A loop tryptophan marked this binding site on a Leptospira glyoxalase, alongside nonpolar strand residues, a loop lysine and several glutamates. A nanobody (VHH) was varied against it, each mutant being built on and compared with the best design so far, called the template. Every structure and binding outcome here came from prediction, with nothing measured.

Target sequence: MNQTSLKTVEIKVFLPAKDFEISKRFYEEIGFTKRSEGGGVAYFCVDHCSFLLQDFYNQEMAENLMMHLLVEDVQAWHKILKNKNIEDKFQVKLTDPEEQPWKMIDFILSDPSGVLWRIGQNI

Starting nanobody: QLQLVETGGGLVKPGGSLRLSCVVSGFSVDKQAIAWVRQAPGKELEWVSTINGIDDWTYYEDSVRGRFTISTDNAKNTLYLQMSSLKPEDTAVYYCARNVLFRPRDLEYLDPWGQGTQVTVSS

A model of the two together, with the target as the first chain:
Amino acid sequence: MNQTSLKTVEIKVFLPAKDFEISKRFYEEIGFTKRSEGGGVAYFCVDHCSFLLQDFYNQEMAENLMMHLLVEDVQAWHKILKNKNIEDKFQVKLTDPEEQPWKMIDFILSDPSGVLWRIGQNI
Amino acid sequence: QLQLVETGGGLVKPGGSLRLSCVVSGFSVDKQAIAWVRQAPGKELEWVSTINGIDDWTYYEDSVRGRFTISTDNAKNTLYLQMSSLKPEDTAVYYCARNVLFRPRDLEYLDPWGQGTQVTVSS
Repeated sequence: MNQTSLKTVEIKVFLPAKDFEISKRFYEEIGFTKRSEGGGVAYFCVDHCSFLLQDFYNQEMAENLMMHLLVEDVQAWHKILKNKNIEDKFQVKLTDPEEQPWKMIDFILSDPSGVLWRIGQNI
Repeated sequence: QLQLVETGGGLVKPGGSLRLSCVVSGFSVDKQAIAWVRQAPGKELEWVSTINGIDDWTYYEDSVRGRFTISTDNAKNTLYLQMSSLKPEDTAVYYCARNVLFRPRDLEYLDPWGQGTQVTVSS
């Protein structure tokens, strides 16, 4: 008799959106693919990474939420984002890659709702 | 090179006010989290306040909330701490430091630091 498995499939965060349509365009522009949408929630993926974007906004939630995206080539990610002029297009901020004391090179990208993304590469 | 320089300390009577300034070079205050930290004689470092320069969201240690105000002037690339209703317990060297984690109460990943400015509250 087999025991019930507690194996998982995926964990996802719900990200707030001040303007759901602008946030959807932002995430498509930075390289995510929208896989589905319904009921005020959009499912975004890149490779095996994913999150849920919700048509719901609370400023304290957005301003205190940080996402960490570990990538294989942080310089390539930064260059592509700079070349797309995402700061001007979406009124967001993008910092330069910098080596951190925890053996990572990373940069910060804000989203249109104030959510911070730390995008980094291990040494 | 990254540099922060504090000014505005001095001797003040209880109940008085001071404004500390932190002039930043090498990075933009509107893209970073920057903290004020203080150290009283013979005491451990104490976090005072942090501003997230991306969205101007602010955080305060409980004993200074309502008395101290953190702010930035992006045109001058300068951080301020307006201190009012000063108490003898506020006597300390005050430092500004960049908060590389964007976590408001962090004392562990602050880099770089200013040299500090002395605030003395005494009758």

Residues are numbered sequentially along each chain, not by an antibody scheme, and all mutations were in the nanobody.

## Mutant 1: K31Q

K31Q was computed to be unfavorable. In CDR1, K31 had formed a salt bridge with target E87, hydrogen-bonded to the backbone of target L94 and rested against target T95. The mutant could not be placed reliably. Glutamine can donate hydrogen bonds but is uncharged, suggesting that the charge mattered.

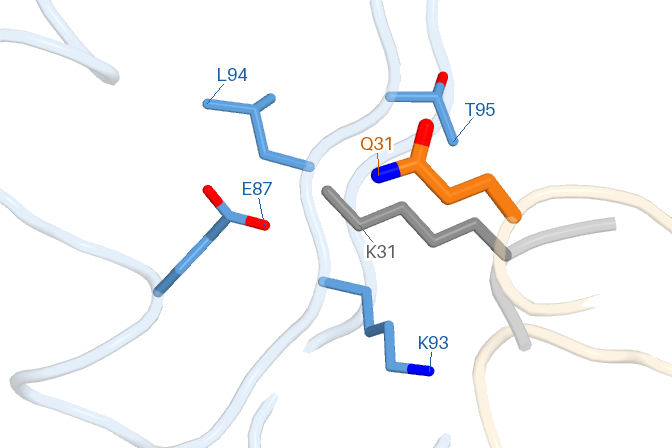
K31Q, with the old side chain in gray, the new one in orange and target E87, K93, L94 and T95 in blue. Dashes in these pictures mark polar contacts in a single prediction; the discussion ignores those that don't recur across predictions.

## Mutant 2: I54W

The I54W mutant was expected to be a weaker binder. I54 in CDR2 had lain against target K93 and hydrogen-bonded to it through its own backbone. No dependable pose emerged with tryptophan, whose rings may have been too bulky here.

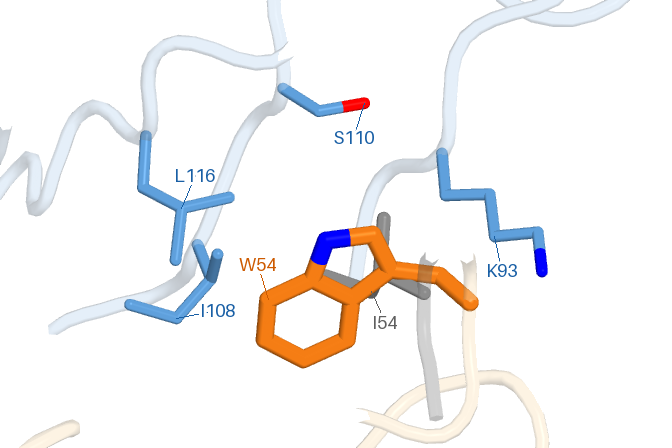
I54W, laid onto the template's pose, with target K93, I108, S110 and L116.

## Mutant 3: I34V and L101G

Together, I34V and L101G were computed to be unfavorable. I34 in CDR1 had made no consistent target contact, while L101 in CDR3 had touched the target's loop tryptophan, W102. The mutant's placement was uncertain. Glycine removes a side chain and can loosen a loop, but neither mutation was tested alone.

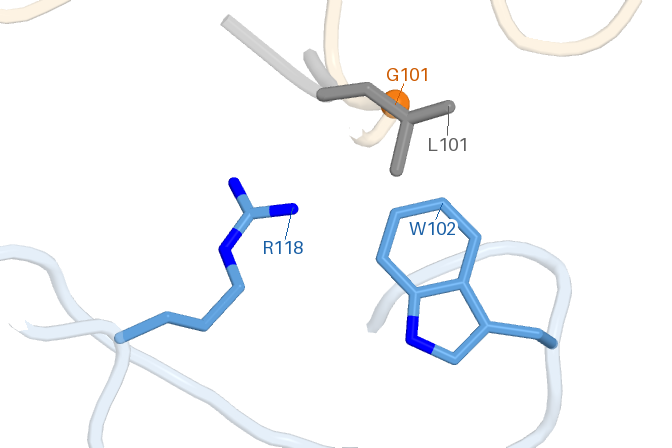
L101G beside target W102 and R118.

## Mutant 4: Y109L

With Y109L, a weaker binder was expected. Y109 in CDR3 had leaned on target P101 and W102, ring-shaped partners that suit an aromatic side chain. Leucine gave no trustworthy pose, perhaps because it was too short to reach them.

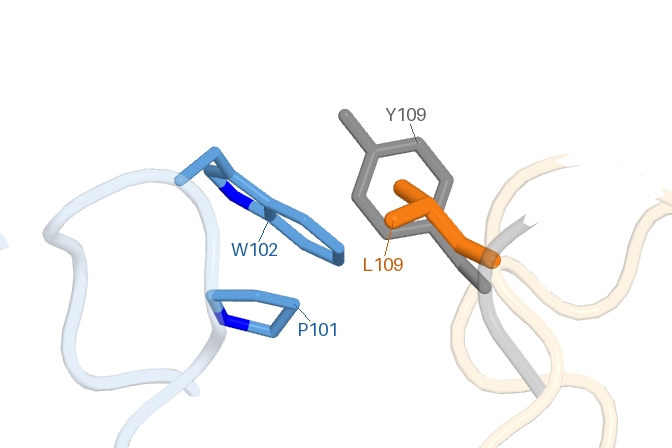
Y109L beside target P101 and W102.

## Mutant 5: K31T and L101I

Combining K31T with L101I was computed to be unfavorable. Threonine could not reproduce the lysine's salt bridge to target E87, and isoleucine changed the branching of a residue that had met target W102. The complex was poorly defined. The K31Q result made the lost lysine a plausible cause, though L101I may have contributed.

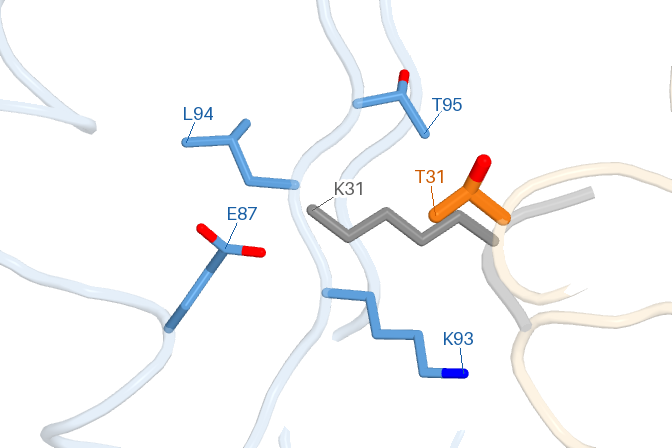
K31T with target E87, K93, L94 and T95.

## Mutant 6: D55Y

D55Y was computed to be roughly neutral and was not kept. D55 in CDR2 had held its negative charge close to target E63. Tyrosine instead contacted target E63, G114 and L116 and hydrogen-bonded to the G114 backbone. Binder K31 also gained contact with target K93, and binder W57 a hydrogen bond to target E63. The contacts did not explain why no benefit followed.

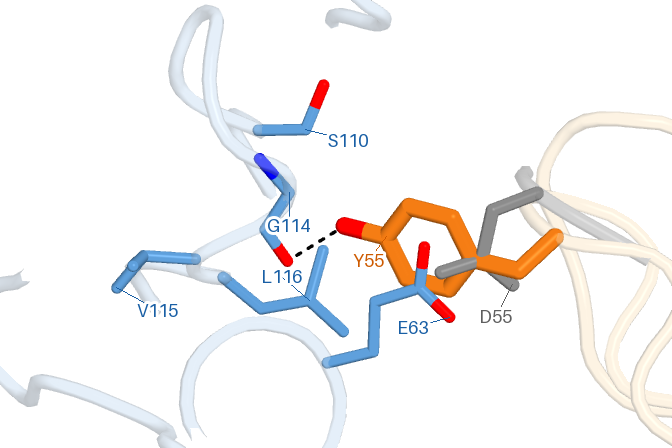
D55Y with target E63, S110, G114, V115 and L116.

## Mutant 7: R98K

R98K was expected to yield a weaker binder. R98 in CDR3 had formed a salt bridge with target E98, and the lysine version had no well-defined pose. Since the charge was preserved, arginine's reach or its broad hydrogen-bonding group probably mattered.

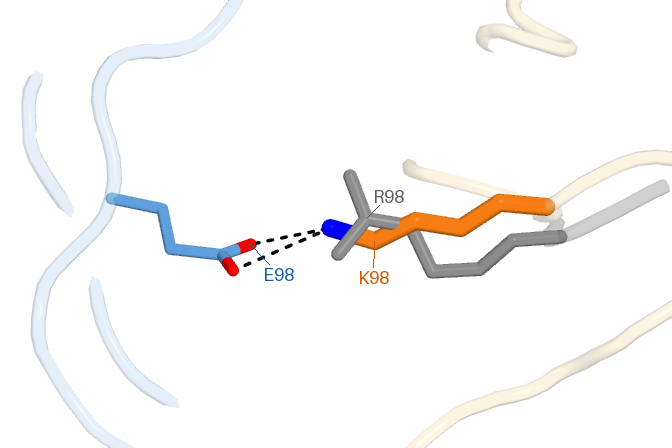
R98K beside target E98.

## Mutant 8: Y59E

The computed effect of Y59E was unfavorable. Y59 in CDR2 had hydrogen-bonded to target N64, and the mutant could not be positioned with confidence. The shorter glutamate may have missed that partner while adding negative charge near an already acidic helix.

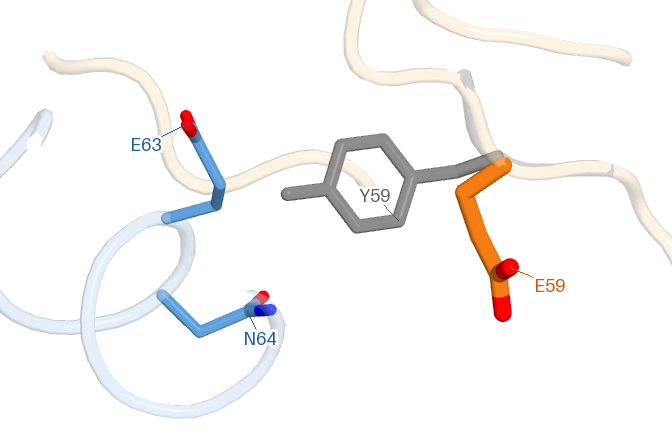
Y59E, laid onto the template's pose, with target E63 and N64.

## Mutant 9: Y109R

A weaker binder was expected from Y109R. The tyrosine had contacted target P101 and W102, whereas arginine left the binding arrangement unresolved. A charged side chain may have suited this largely nonpolar patch poorly.

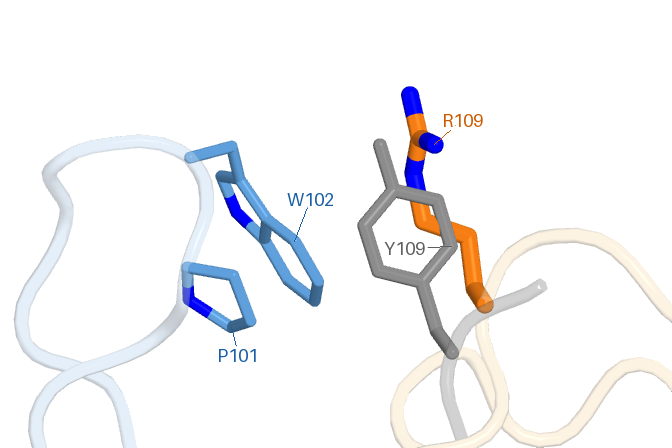
Y109R beside target P101 and W102.

## Mutant 10: W57R

W57R was computed to be favorable, and this mutant became the template. W57 in CDR2 had spread across target Q59, E60 and E63. Arginine kept the contact with E63 and added a salt bridge to it. Complementing the charge of this acidic helix appeared to be worth more than covering it with an aromatic ring.

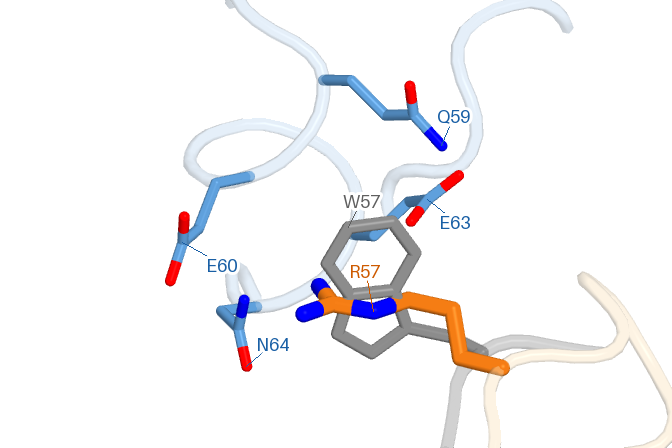
W57R with target Q59, E60, E63 and N64.

## Mutant 11: D30E and I54Y

The mutant carrying D30E and I54Y was expected to be a far weaker binder. In the template, the backbone of D30 in CDR1 had hydrogen-bonded to target K93, and binder I54 had sat against target K93 and L116. No reliable pose remained. Crowding by tyrosine would fit the I54W result, but the effect of D30E could not be separated.

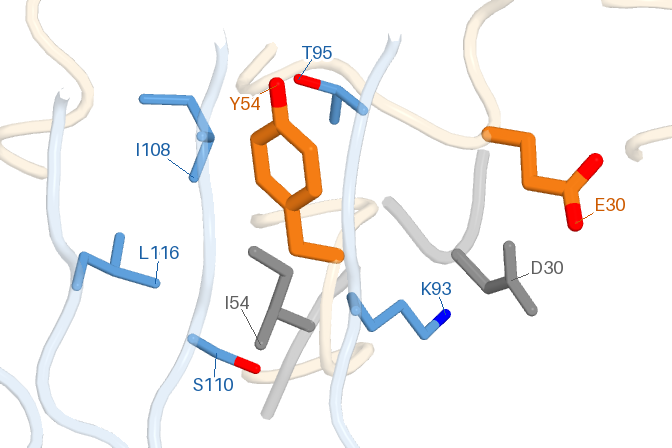
I54Y and D30E with target K93, T95, I108, S110 and L116.

## Mutant 12: I54F and F102P

I54F with F102P was computed to be strongly unfavorable. Binder I54 had contacted target K93 and L116, while F102 in CDR3 had covered the target's nonpolar strand residues M66, I108 and L116. The mutant's orientation was uncertain. Proline would give up much of that coverage and constrain the loop, and phenylalanine might crowd position 54, so either could have been responsible.

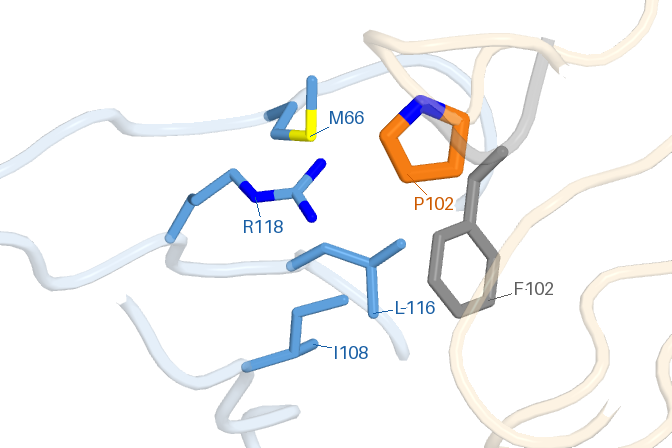
F102P with target M66, I108, L116 and R118.

## Mutant 13: D55L

D55L was expected to give a stronger binder and was carried forward. Leucine removed the negative charge near target E63 and settled against target E63, G114 and L116, while binder I54 gained contact with target I108. Tyrosine had also removed that charge, without benefit, so leucine's smaller shape or the presence of R57 in this template may have made the difference.

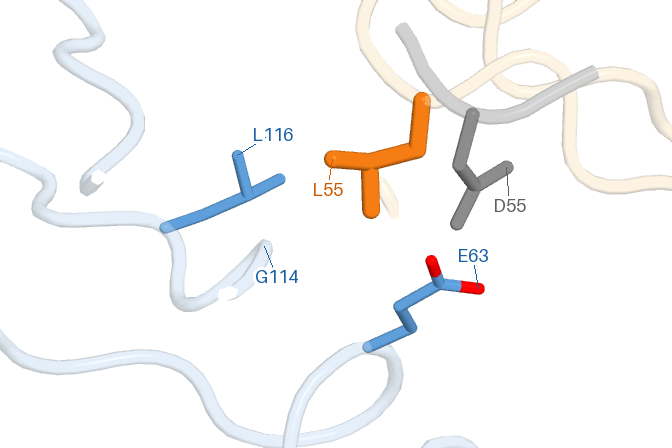
D55L with target E63, G114 and L116.

## Mutant 14: Y109M

Y109M was computed to make little difference, so the template kept tyrosine. Methionine retained contact with target W102 but not P101. Binder K31 gained contact with target T95 and no longer sat near the like-charged target K82. Meanwhile, binder D30 lost a salt bridge to target K93, and binder L55 lost contact with target L116. A long, flexible nonpolar chain may have sufficed, although leucine and arginine had been tried on an earlier template.

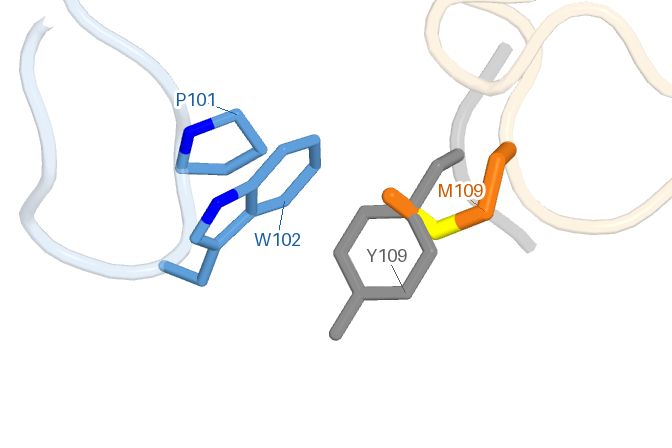
Y109M beside target P101 and W102.

## Mutant 15: V100L and L101N

The CDR3 pair V100L and L101N was computed to be favorable, and both entered the template. Like valine, L100 touched target W102 and made a backbone hydrogen bond to target R118, but it also reached target P101. Binder N101 preserved the contact with target W102. Leucine's extra reach offered a possible explanation, though neither mutation was isolated.

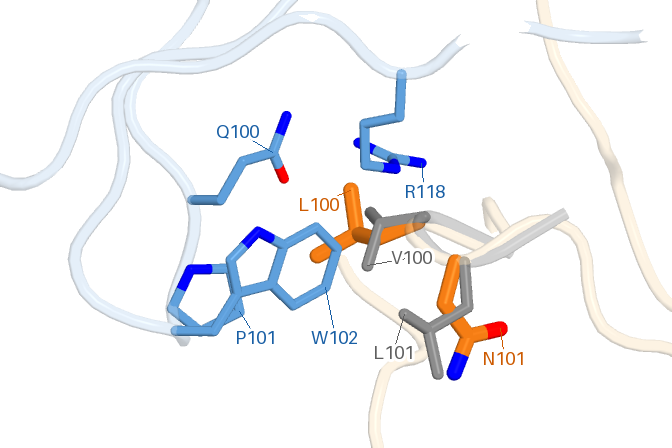
V100L and L101N with target Q100, P101, W102 and R118.

## Mutant 16: G53Y

G53Y was expected to produce a much weaker binder. G53 in CDR2 had only grazed target K93. The tyrosine's backbone hydrogen-bonded to that lysine, and binder D56 gained a salt bridge to it, but binder D30 lost its own. Binder Y59 also lost its hydrogen bond to target N64, and binder F102 its contact with target M66. These scattered losses suggested that the added bulk shifted the interface.

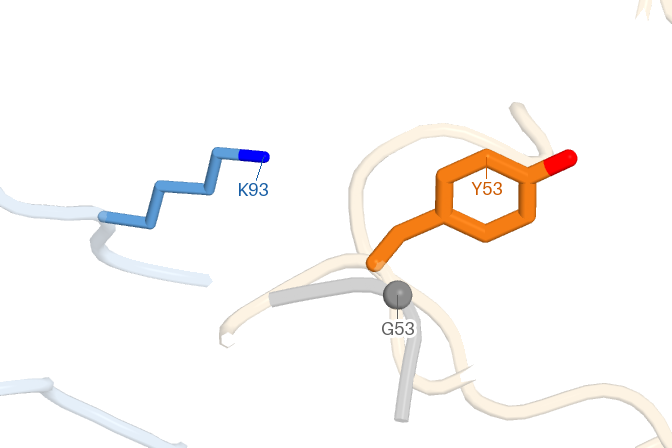
G53Y beside target K93.

## The final design

Mutant 15 was the best overall, carrying W57R, D55L, V100L and L101N. It was expected to be a far stronger binder than the starting nanobody, and its interface was predicted with moderate confidence.

Final sequence: QLQLVETGGGLVKPGGSLRLSCVVSGFSVDKQAIAWVRQAPGKELEWVSTINGILDRTYYEDSVRGRFTISTDNAKNTLYLQMSSLKPEDTAVYYCARNLNFRPRDLEYLDPWGQGTQVTVSS

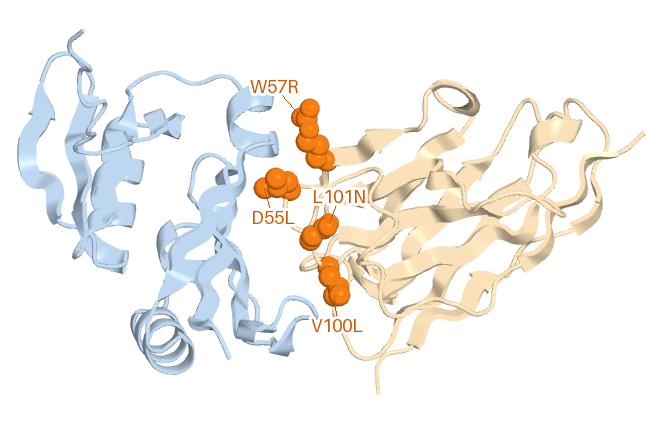
The whole final complex, with the target in pale blue, the binder in pale orange and side chains that differ from the start as orange spheres.

The predictions favored positive side chains facing the target's glutamates: binder K31 at target E87, binder R98 at target E98, and binder R57, which bridged to both target E60 and E63 in the final model. Binder D30 paired with target K93, and binder Y59 hydrogen-bonded to target N64.

They also favored well-fitted nonpolar groups. Medium-sized aliphatic residues at binder positions 54 and 55, together with F102, lay against the target's strands. Binder L100 and Y109 met the target's P101 and W102, with methionine tolerated at 109 and asparagine accepted at 101 alongside L100.

The predictions argued against acidic residues at binder positions 55 and 59, aromatic bulk at 53 or 54, leucine or arginine at 109, lysine at 98, and loss of the positive charge at 31. Glycine at 101 and proline at 102 were also suspect, though each was tested only with a second mutation.